How Single Residues Shape a Minibinder Against a DUF4249 Family Protein

The target is a DUF4249 family protein from Ignavibacteria, and the sequence shown may be only one of its domains. The binder is a minibinder of 89 residues. All structures and binding effects described here were computed, not measured.

Target sequence: MKKFLEILLITTMLLFFSLSCREEVIEPNIFVENVNDPVQLNERNSYTFLLNANSFSMDLTVFPFINSSRSRISVTLIDYQAGYAKLTIQDYDNRERYTYFAAEDISLYTDIIDGYIPESVIIRTEDFSGKIKIELRKSL

Starting binder sequence: GLKLPTIYFEGSDESGKDLRKKLRDLLREAEEKSTEENPEEIAKEVVEEAKKLVDEHNKKNPNHRKVLKVSPPGYGDTEIEVGPEVEKQ

Here is the predicted structure of the unmutated complex.
């Protein structure tokens, strides 16, 4: 009986681990394999953008579901080679309230956004080569 | 979790200012409704209304047209590579 429960628990944890990329304690850096094909996860109070770029230029506007005036932004960039990525966050009135430039390897950058709800996320790249993850999450 | 598609488009220029506000209002309303029954129907309605808003924008701004893009909820079925030191699952 204990061995059956241990096997079931391990199997359940493996399934949960493969489905969950939001573990607070240790979050793996998630990067996509497809080149120049961004991936997004837009959940309640959590937006994630992933890109594996090779000389890629884009300008993307998306609308997160953050319901708080306090949020945390995180940026990770590995294998940087060229170009840049720019993140802009707008409030409801389309005012640019936050800007971040990424043009070098970044193990983990974090910052707090306070005093406005992030209503639009704009991600722009110019001849960008590297693997980037951008996260925006409601903060406590 | 949230069962709404991710709605986005290319471009961030000023001609899209009104479209961005209308899409944000649409998506916020859909988010509130998605805590109720029929999340798949709400998702279809959101996409249909977003298409109308983009079509209206493109008629008024023929030199700054937007292409509506829609991604399903979540990451889809794409295999995700985790960091340079992480083992594949």
């Amino acid at each position: 009986m204990k061995k059956f429960l241990e096997i079931l628990l391990i199997t359940t944890m493996l399934l949960f681990f493969s489905l969950s990329c939001r573990e607070e304690v240790i979050e793996p850096n998630i990067f996509v394999e497809n080149v120049n094909d961004p991936v997004q996860l837009n959940e309640r109070n959590s937006y994630t953008f992933l890109l594996n770029a090779n000389s890629f230029s884009m300008d993307l506007t998306v609308f997160p579901f953050i319901n708080s005036s306090r949020s945390r932004i995180s940026v990770t960039l590995i294998d940087y080679q060229a170009g840049y990525a720019k993140l802009t966050i707008q409030d409801y009135d389309n005012r640019e309230r936050y800007t971040y430039f990424a043009a070098e390897d970044i193990s983990l950058y974090t910052d707090i956004i306070d005093g406005y709800i992030p209503e639009s996320v704009i991600i722009r790249t110019e001849d960008f080569s590297g693997k980037i993850k951008i996260e925006l999450r409601k903060s406590l | 979790g949230l069962k709404l598609p991710t709605i986005y488009f290319e471009g961030s220029d000023e001609s899209g200012k009104d479209l961005r506000k209308k899409l944000r209002d649409l998506l916020r309303e859909a988010e509130e409704k998605s805590t109720e029954e029929n999340p798949e129907e709400i998702a279809k309605e959101v996409v249909e209304e977003a298409k109308k808003l983009v079509d209206e924008h493109n008629k008024k701004n023929p030199n700054h047209r937007k292409v509506l893009k829609v991604s399903p909820p979540g990451y889809g079925d794409t295999e995700i590579e985790v960091g340079p030191e992480v083992e594949k699952q």

The site on the target is built mostly from strands, with loops at its edges. Target residues V39 to E43, D59 to V62, and E119 to R124 supply much of the strand surface. The loop residues F63 and F65 add aromatic surface, and R44, Y92 and N94 add polar groups nearby. Acidic residues, among them D37, E43, D59 and E119, are scattered through the site. The binder meets this surface mainly with its first strand and first helix, helped by several loops. Each mutant below was compared with the running best, which at first was the starting design.

The first mutant carried E10Q, V67P and G83P, a combination expected to weaken binding severely. In the running best, E10 on strand 1 came only marginally close to target D59, V67 on strand 2 had no steady contact, and the backbone of loop residue G83 was hydrogen-bonded to the backbone of target N29. The mutant could not be placed reliably on the target. Proline lacks the backbone N–H of other residues, so the two prolines may have disturbed local structure, but the three mutations were not separated. The starting design remained the running best.

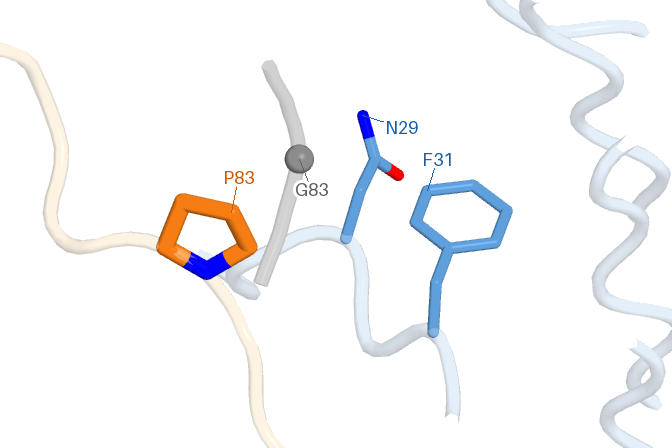
G83P with target residues N29 and F31, the variant laid onto the earlier design's pose; the old side chain is gray, the new one orange and the target's residues blue. Throughout, dashed lines are the polar contacts of just the one model drawn; some don't hold up in repeat predictions, and the text doesn't count them.

The next mutant combined S12H, R24Y and D25M. With these mutations, the overall complex seems far more loosely bound, by prediction. H12 kept a backbone hydrogen bond to target D59 but lost the one from the serine side chain. On helix 1, R24 had packed against F63, Y92 and E119 and hydrogen-bonded to Y92, N94 and S120. Y24 kept the packing but bonded only to Y92, while M25 lost D25's contacts with Y92 altogether. The binder also shifted on the target. Losing the positive charge of R24 beside E119 may have contributed, though the mutations came together. The running best was unchanged.

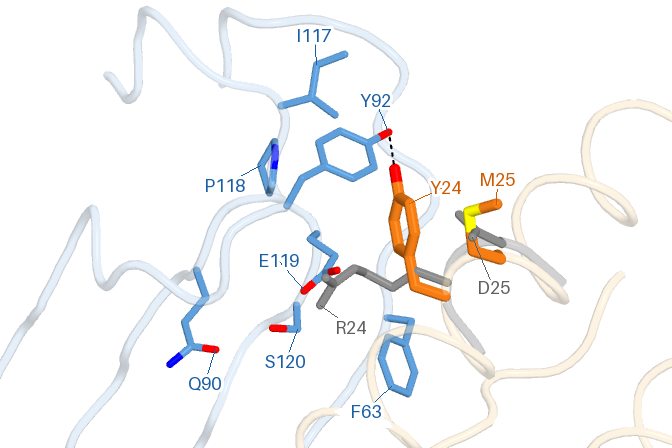
R24Y and D25M on helix 1, near target residues F63, Y92, E119 and S120.

The mutant with L4F, S12A and L23I loses affinity, according to the prediction. F4, in a loop, still packed on target F65, and I23, on helix 1, still packed on F63, as the leucines had. The clearest local change was at loop residue 12: A12 kept its contact with I122 but lost both hydrogen bonds to D59. Elsewhere, L2 lost its packing on E43 and K21 its salt bridge with D93. Alanine has no hydroxyl group to replace serine's, which may explain part of the loss. The starting design was still the one to beat.

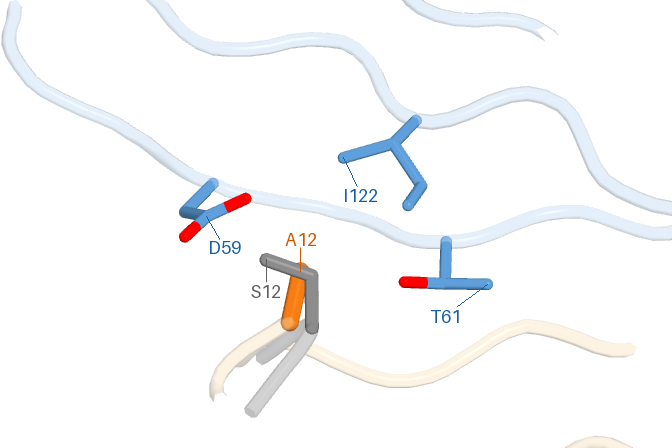
S12A beside target residues D59, T61 and I122.

The following mutant carried E10Q alone. If E10Q is made, binding to the target is likely to be better. Q10, on strand 1, still made only light contact, now with target M58, D59 and L60. Around it, I7 came to pack on F63 and K21 on Y92, while the backbone hydrogen bond from E31 to R44 was lost. A plausible reason for the gain is that glutamine removes a negative charge that sat near the like-charged D59. It also indicates that E10Q by itself did not cause the poor result of the first mutant. The E10Q design became the running best.

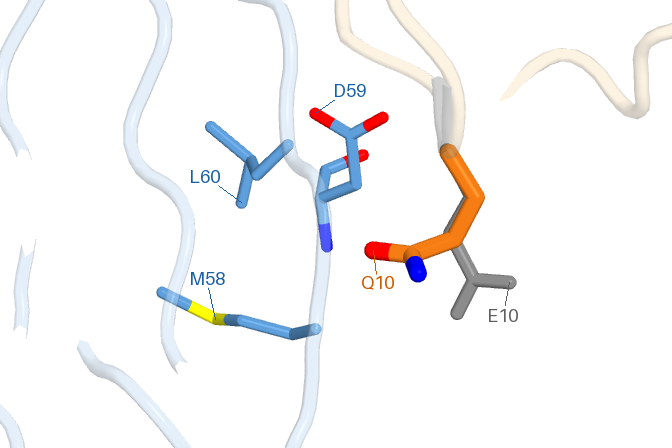
E10Q near target residues M58, D59 and L60.

R28W changed a residue on helix 1. Against the target, the R28W variant is predicted to perform much worse than the running best. R28 had hydrogen-bonded to the backbone of I66 and formed a salt bridge with E119. W28 instead packed on F65, I66 and N67 and kept a hydrogen bond to E119. L2 lost its packing on R44, and I7 its packing on F63. The lost salt bridge may have been a cost, but the new contacts looked substantial, so they do not explain so large a drop. The E10Q design was retained.

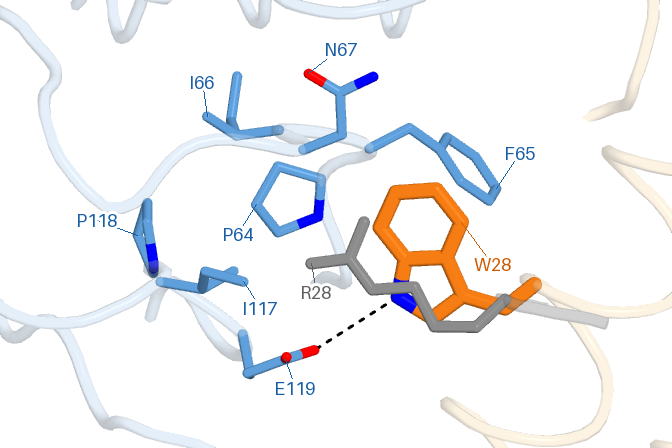
R28W with target residues F65, I66, N67 and E119.

The next mutant joined I7K, Y8H and L23I, and the three together appear, in the predictions, to compromise binding badly. I7 and Y8 lie on strand 1, where I7 packed on target F63 and Y8 on L60 and V62. L23, on helix 1, also packed on F63. None of these contacts could be traced in the mutant, for which no trustworthy placement emerged. Putting a charged lysine and a more polar histidine against a largely nonpolar surface is a likely part of the problem, although no single mutation can be blamed. The E10Q design was kept.

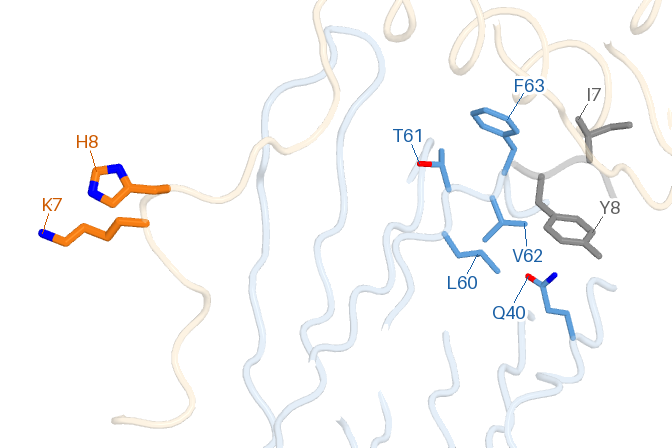
Y8H and I7K with target residues L60, V62 and F63, the variant laid onto the earlier design's pose.

R28W then returned, this time with L23M and D77V. The combination is expected to improve binding. M23 still packed on F63, and W28 made the same contacts as it had alone: F65, I66 and N67 by packing, E119 by a hydrogen bond. The loop residue D77 had lacked steady contact, whereas V77 packed on target D37. K69 gained packing on L60, and Y75 on L41 and L50, while L2, L4 and I7 each lost a contact. Replacing a charged side chain at position 77 with a compact nonpolar one may have helped, but the benefit cannot be divided among the three. This design became the running best.

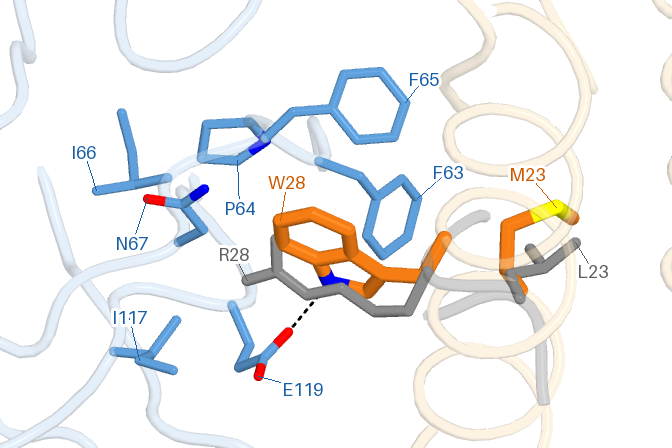
R28W and L23M near target residues F63, F65, I66, N67 and E119.

Y75F altered a loop residue that packed on target V39, L41 and L50. With Y75F, the overall complex seems just as tightly bound, as far as the prediction can tell. F75 kept all three contacts and added Q40 and T48. The two side chains differ only by a hydroxyl group, and since Y75 made no hydrogen bond to the target, its removal probably cost little. The running best stayed in place.

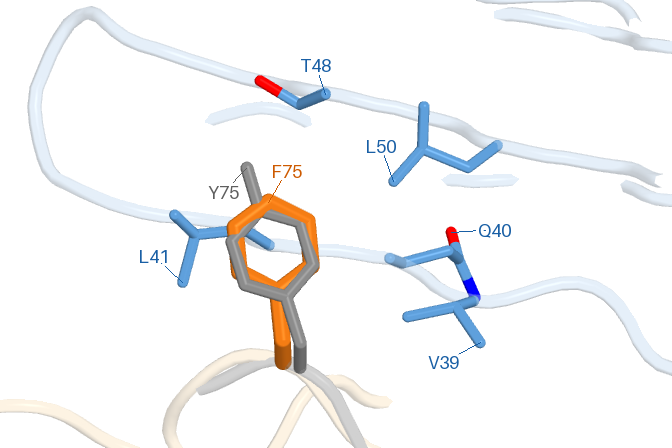
Y75F among target residues V39, Q40, L41, T48 and L50.

D55E lies on helix 2, away from the target. The D55E variant keeps its predicted affinity. Neither D55 nor E55 made steady contact with the target, and the rest of the interface held. Both side chains are negatively charged and differ only in length, which fits the absence of any clear effect. The mutation was not carried forward.

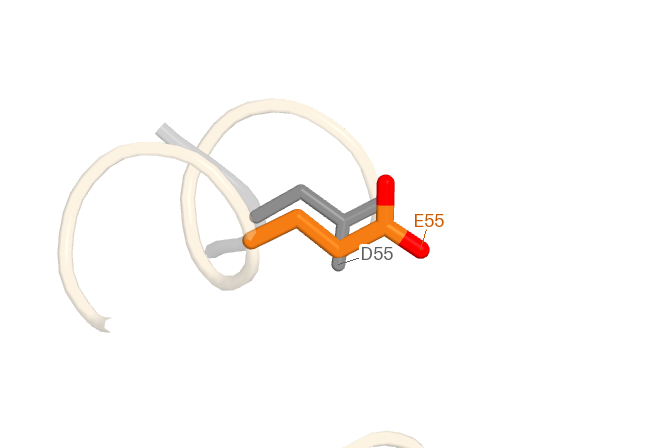
D55E on helix 2, with no target residue close enough to be drawn.

P39E also changed helix 2. If P39E is made, binding to the target is likely to be poorer. Neither P39 nor E39 had steady contact with the target, so any effect had to be indirect. The one contact lost was the packing of K69, on strand 2, against target L60. That is a thin explanation, and the contacts do not show how position 39 exerts its influence. The running best was unchanged.

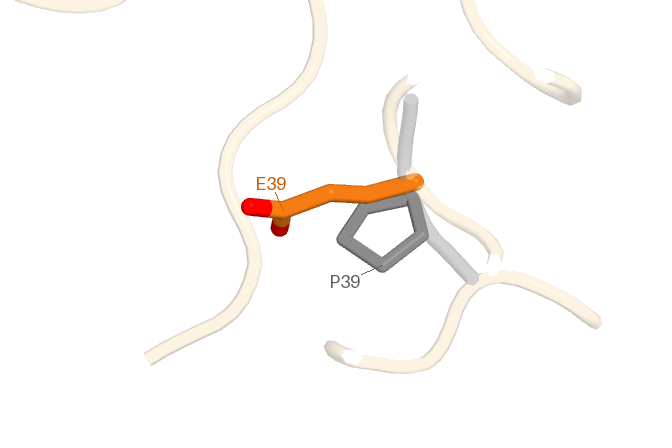
P39E on helix 2, with no target residue close enough to be drawn.

L2T changed a loop residue near the binder's first end. Against the target, the L2T variant is predicted to perform on par with the running best. L2 had been packing only on target E43 in this design, and T2 did the same. E14 also drew near E96 of the target, a pairing of like charges. Because the smaller, more polar threonine preserved the one contact present, a similar result is reasonable. The running best kept L2.

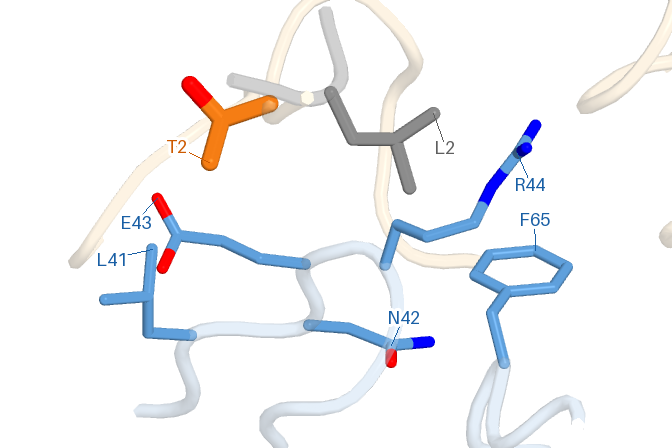
L2T with target residues E43, R44 and F65.

W28Y exchanged one aromatic residue on helix 1 for another, and in the predictions it appears to compromise binding severely. W28 had packed on F65, I66 and N67 and hydrogen-bonded to E119; Y28 held none of these contacts steadily. L2 regained packing on R44, but K69 lost L60 and Y75 lost L50. Tyrosine is smaller than tryptophan, so it probably could not cover the same target surface. W28 was retained.

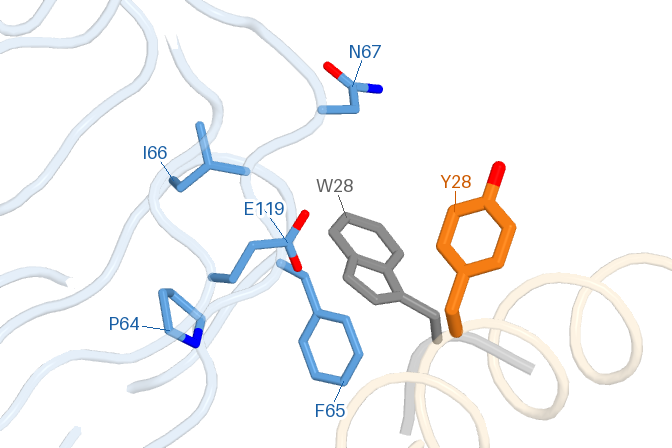
W28Y near target residues F65, I66, N67 and E119.

The next mutant combined S12M, G76I and V77S, all in loops. The set is expected to weaken binding greatly. M12 lost S12's hydrogen bonds to D59 and its packing on I122, leaving only a faint approach to T61. I76 packed on V39, which G76 had merely grazed, but S77 gave up V77's contact with D37. F9, G11 and R20 each lost a contact with T61. Replacing polar S12 with nonpolar methionine beside charged D59 is a likely contributor, though the mutations were not tested apart. The running best stood.

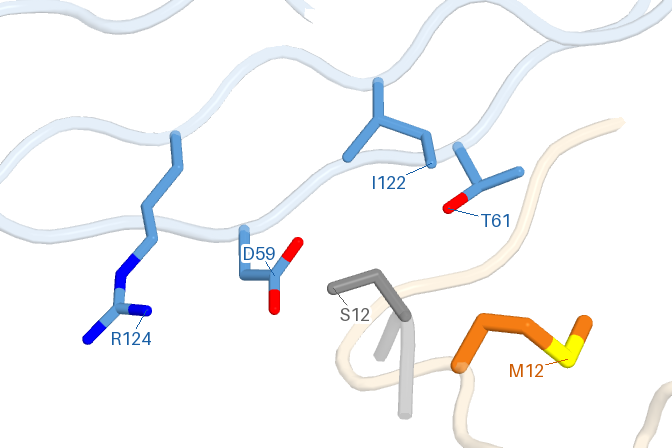
S12M with target residues D59, T61 and I122.

V77R tested position 77 alone. With V77R, the overall complex seems much more loosely bound, by prediction. V77 had packed on target D37, whereas R77 made only slight contact with N34, D37, P38 and V39, and no salt bridge to D37 formed. S12 gained a hydrogen bond to R124, but L2 lost E43, K17 its backbone hydrogen bond to N94, and K21 its packing on D93. The longer, charged side chain probably fits this edge less well than compact valine. V77 was kept.

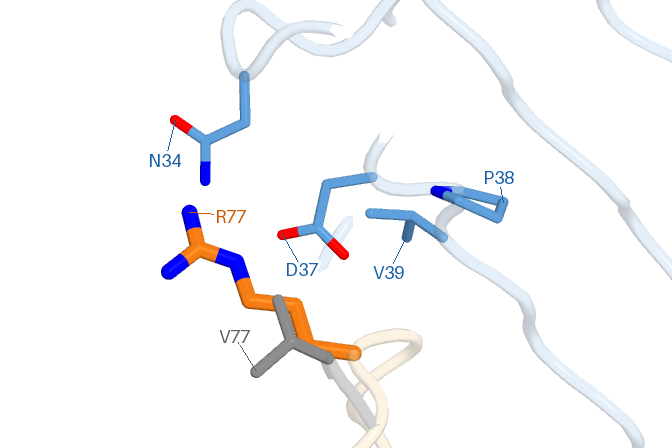
V77R with target residues N34, D37, P38 and V39.

G11R placed a long side chain in the loop after strand 1. The G11R variant loses a great deal of its predicted affinity. G11 had hydrogen-bonded through its backbone to both D59 and T61; R11 kept the bond to D59 and lost the one to T61. L4 gained packing on F65, while K69 lost L60. Glycine has no side chain to accommodate, so the bulk of arginine may have disturbed this close backbone pairing. G11 stayed in the running best.

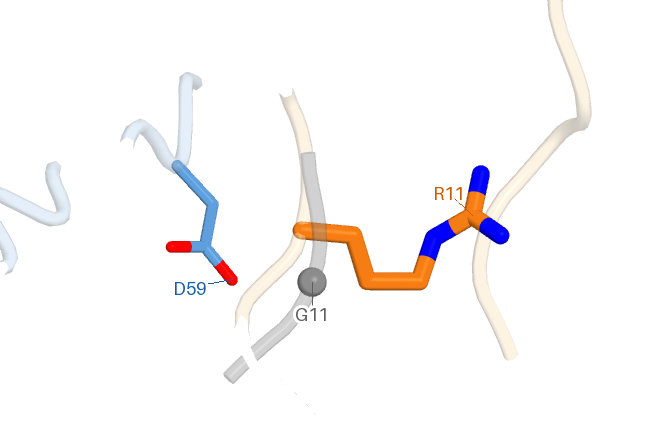
G11R beside target residue D59.

R20V altered a helix 1 residue that packed on target T61 and F63 and hydrogen-bonded to Q90 and N94. If R20V is made, binding to the target is likely to be better. V20 kept only the packing on F63. L2 gained a backbone hydrogen bond to E43 and packing on R44, while K21 exchanged its contacts with D93, including a salt bridge, for packing on N94. A nonpolar side chain may simply suit aromatic F63 better than a charged one, enough to offset the lost hydrogen bonds. The R20V design became the running best.

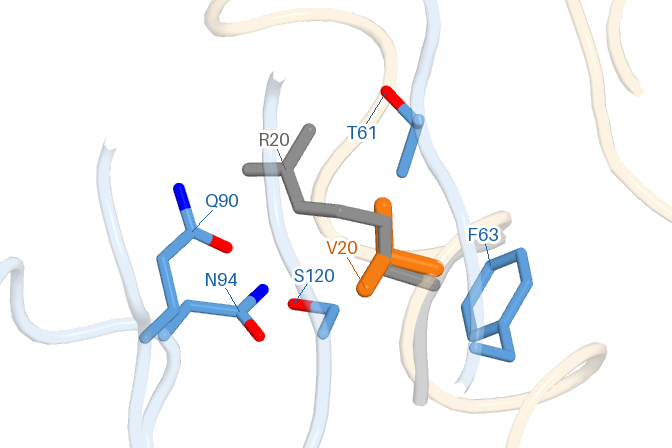
R20V near target residues T61, F63, Q90 and N94.

L27F enlarged another helix 1 residue. Against the target, the L27F variant is predicted to perform far worse than the running best. F27 packed on F63 and F65, exactly as L27 had, and S12 gained a hydrogen bond to R124. However, L2 lost its backbone hydrogen bond to E43 and its packing on E43 and R44. Phenylalanine is bulkier than leucine, so crowding could have caused the disturbance, but the local contacts alone do not reveal it. L27 was retained.

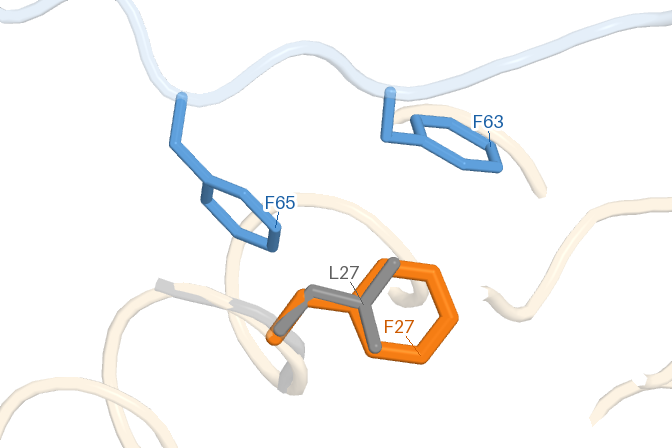
L27F with target residues F63 and F65.

The overall best was therefore the R20V design, which carries E10Q, R20V, L23M, R28W and D77V. It is predicted to bind far better than the starting design.

Final binder sequence: GLKLPTIYFQGSDESGKDLVKKMRDLLWEAEEKSTEENPEEIAKEVVEEAKKLVDEHNKKNPNHRKVLKVSPPGYGVTEIEVGPEVEKQ

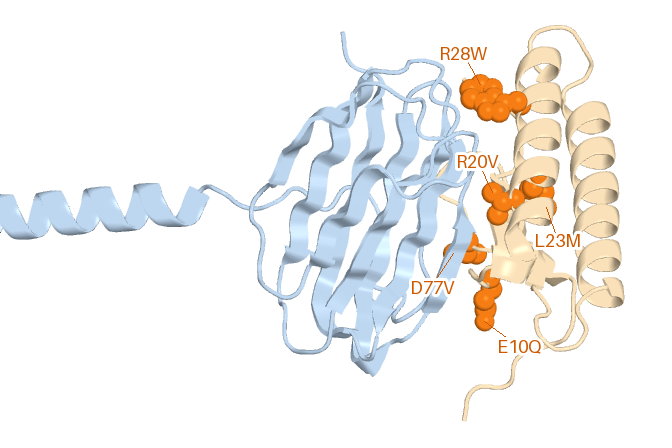
The whole final complex, with the target pale blue, the binder pale orange and the side chains that differ from the start shown as orange spheres.

What this target wants from a binder, as far as the predictions go, is first a largely nonpolar helix face over F63 and F65. They favor valine over arginine at position 20 and leucine over phenylalanine at 27. Methionine at 23 belongs to the best design, but its own effect was never isolated. At position 28, tryptophan is favored over tyrosine once L23M and D77V are present; in the earlier design, without them, it was predicted to be harmful. The lesson is to judge a large aromatic residue there together with its neighbors.

Near D59, the predictions favor neutral glutamine over glutamate at position 10, and glycine over arginine at 11. Serine at 12 can hydrogen-bond to D59, and every mutant that replaced it fared worse, though always alongside other mutations. R24, close to E119, and the nonpolar strand residues I7 and Y8 also look worth keeping, with the same reservation. At the edge near D37, compact valine at 77 is favored over arginine; its advantage over aspartate or serine was seen only in combinations.

Some positions appear tolerant: Y75 accepted phenylalanine, L2 accepted threonine and D55 accepted glutamate with little predicted change. The predictions advise against extra bulk where the backbone pairs closely with the target, and against added charge on nonpolar contacts. They also urge caution with new prolines at 67 and 83, and with replacing P39, which seemed to matter without touching the target.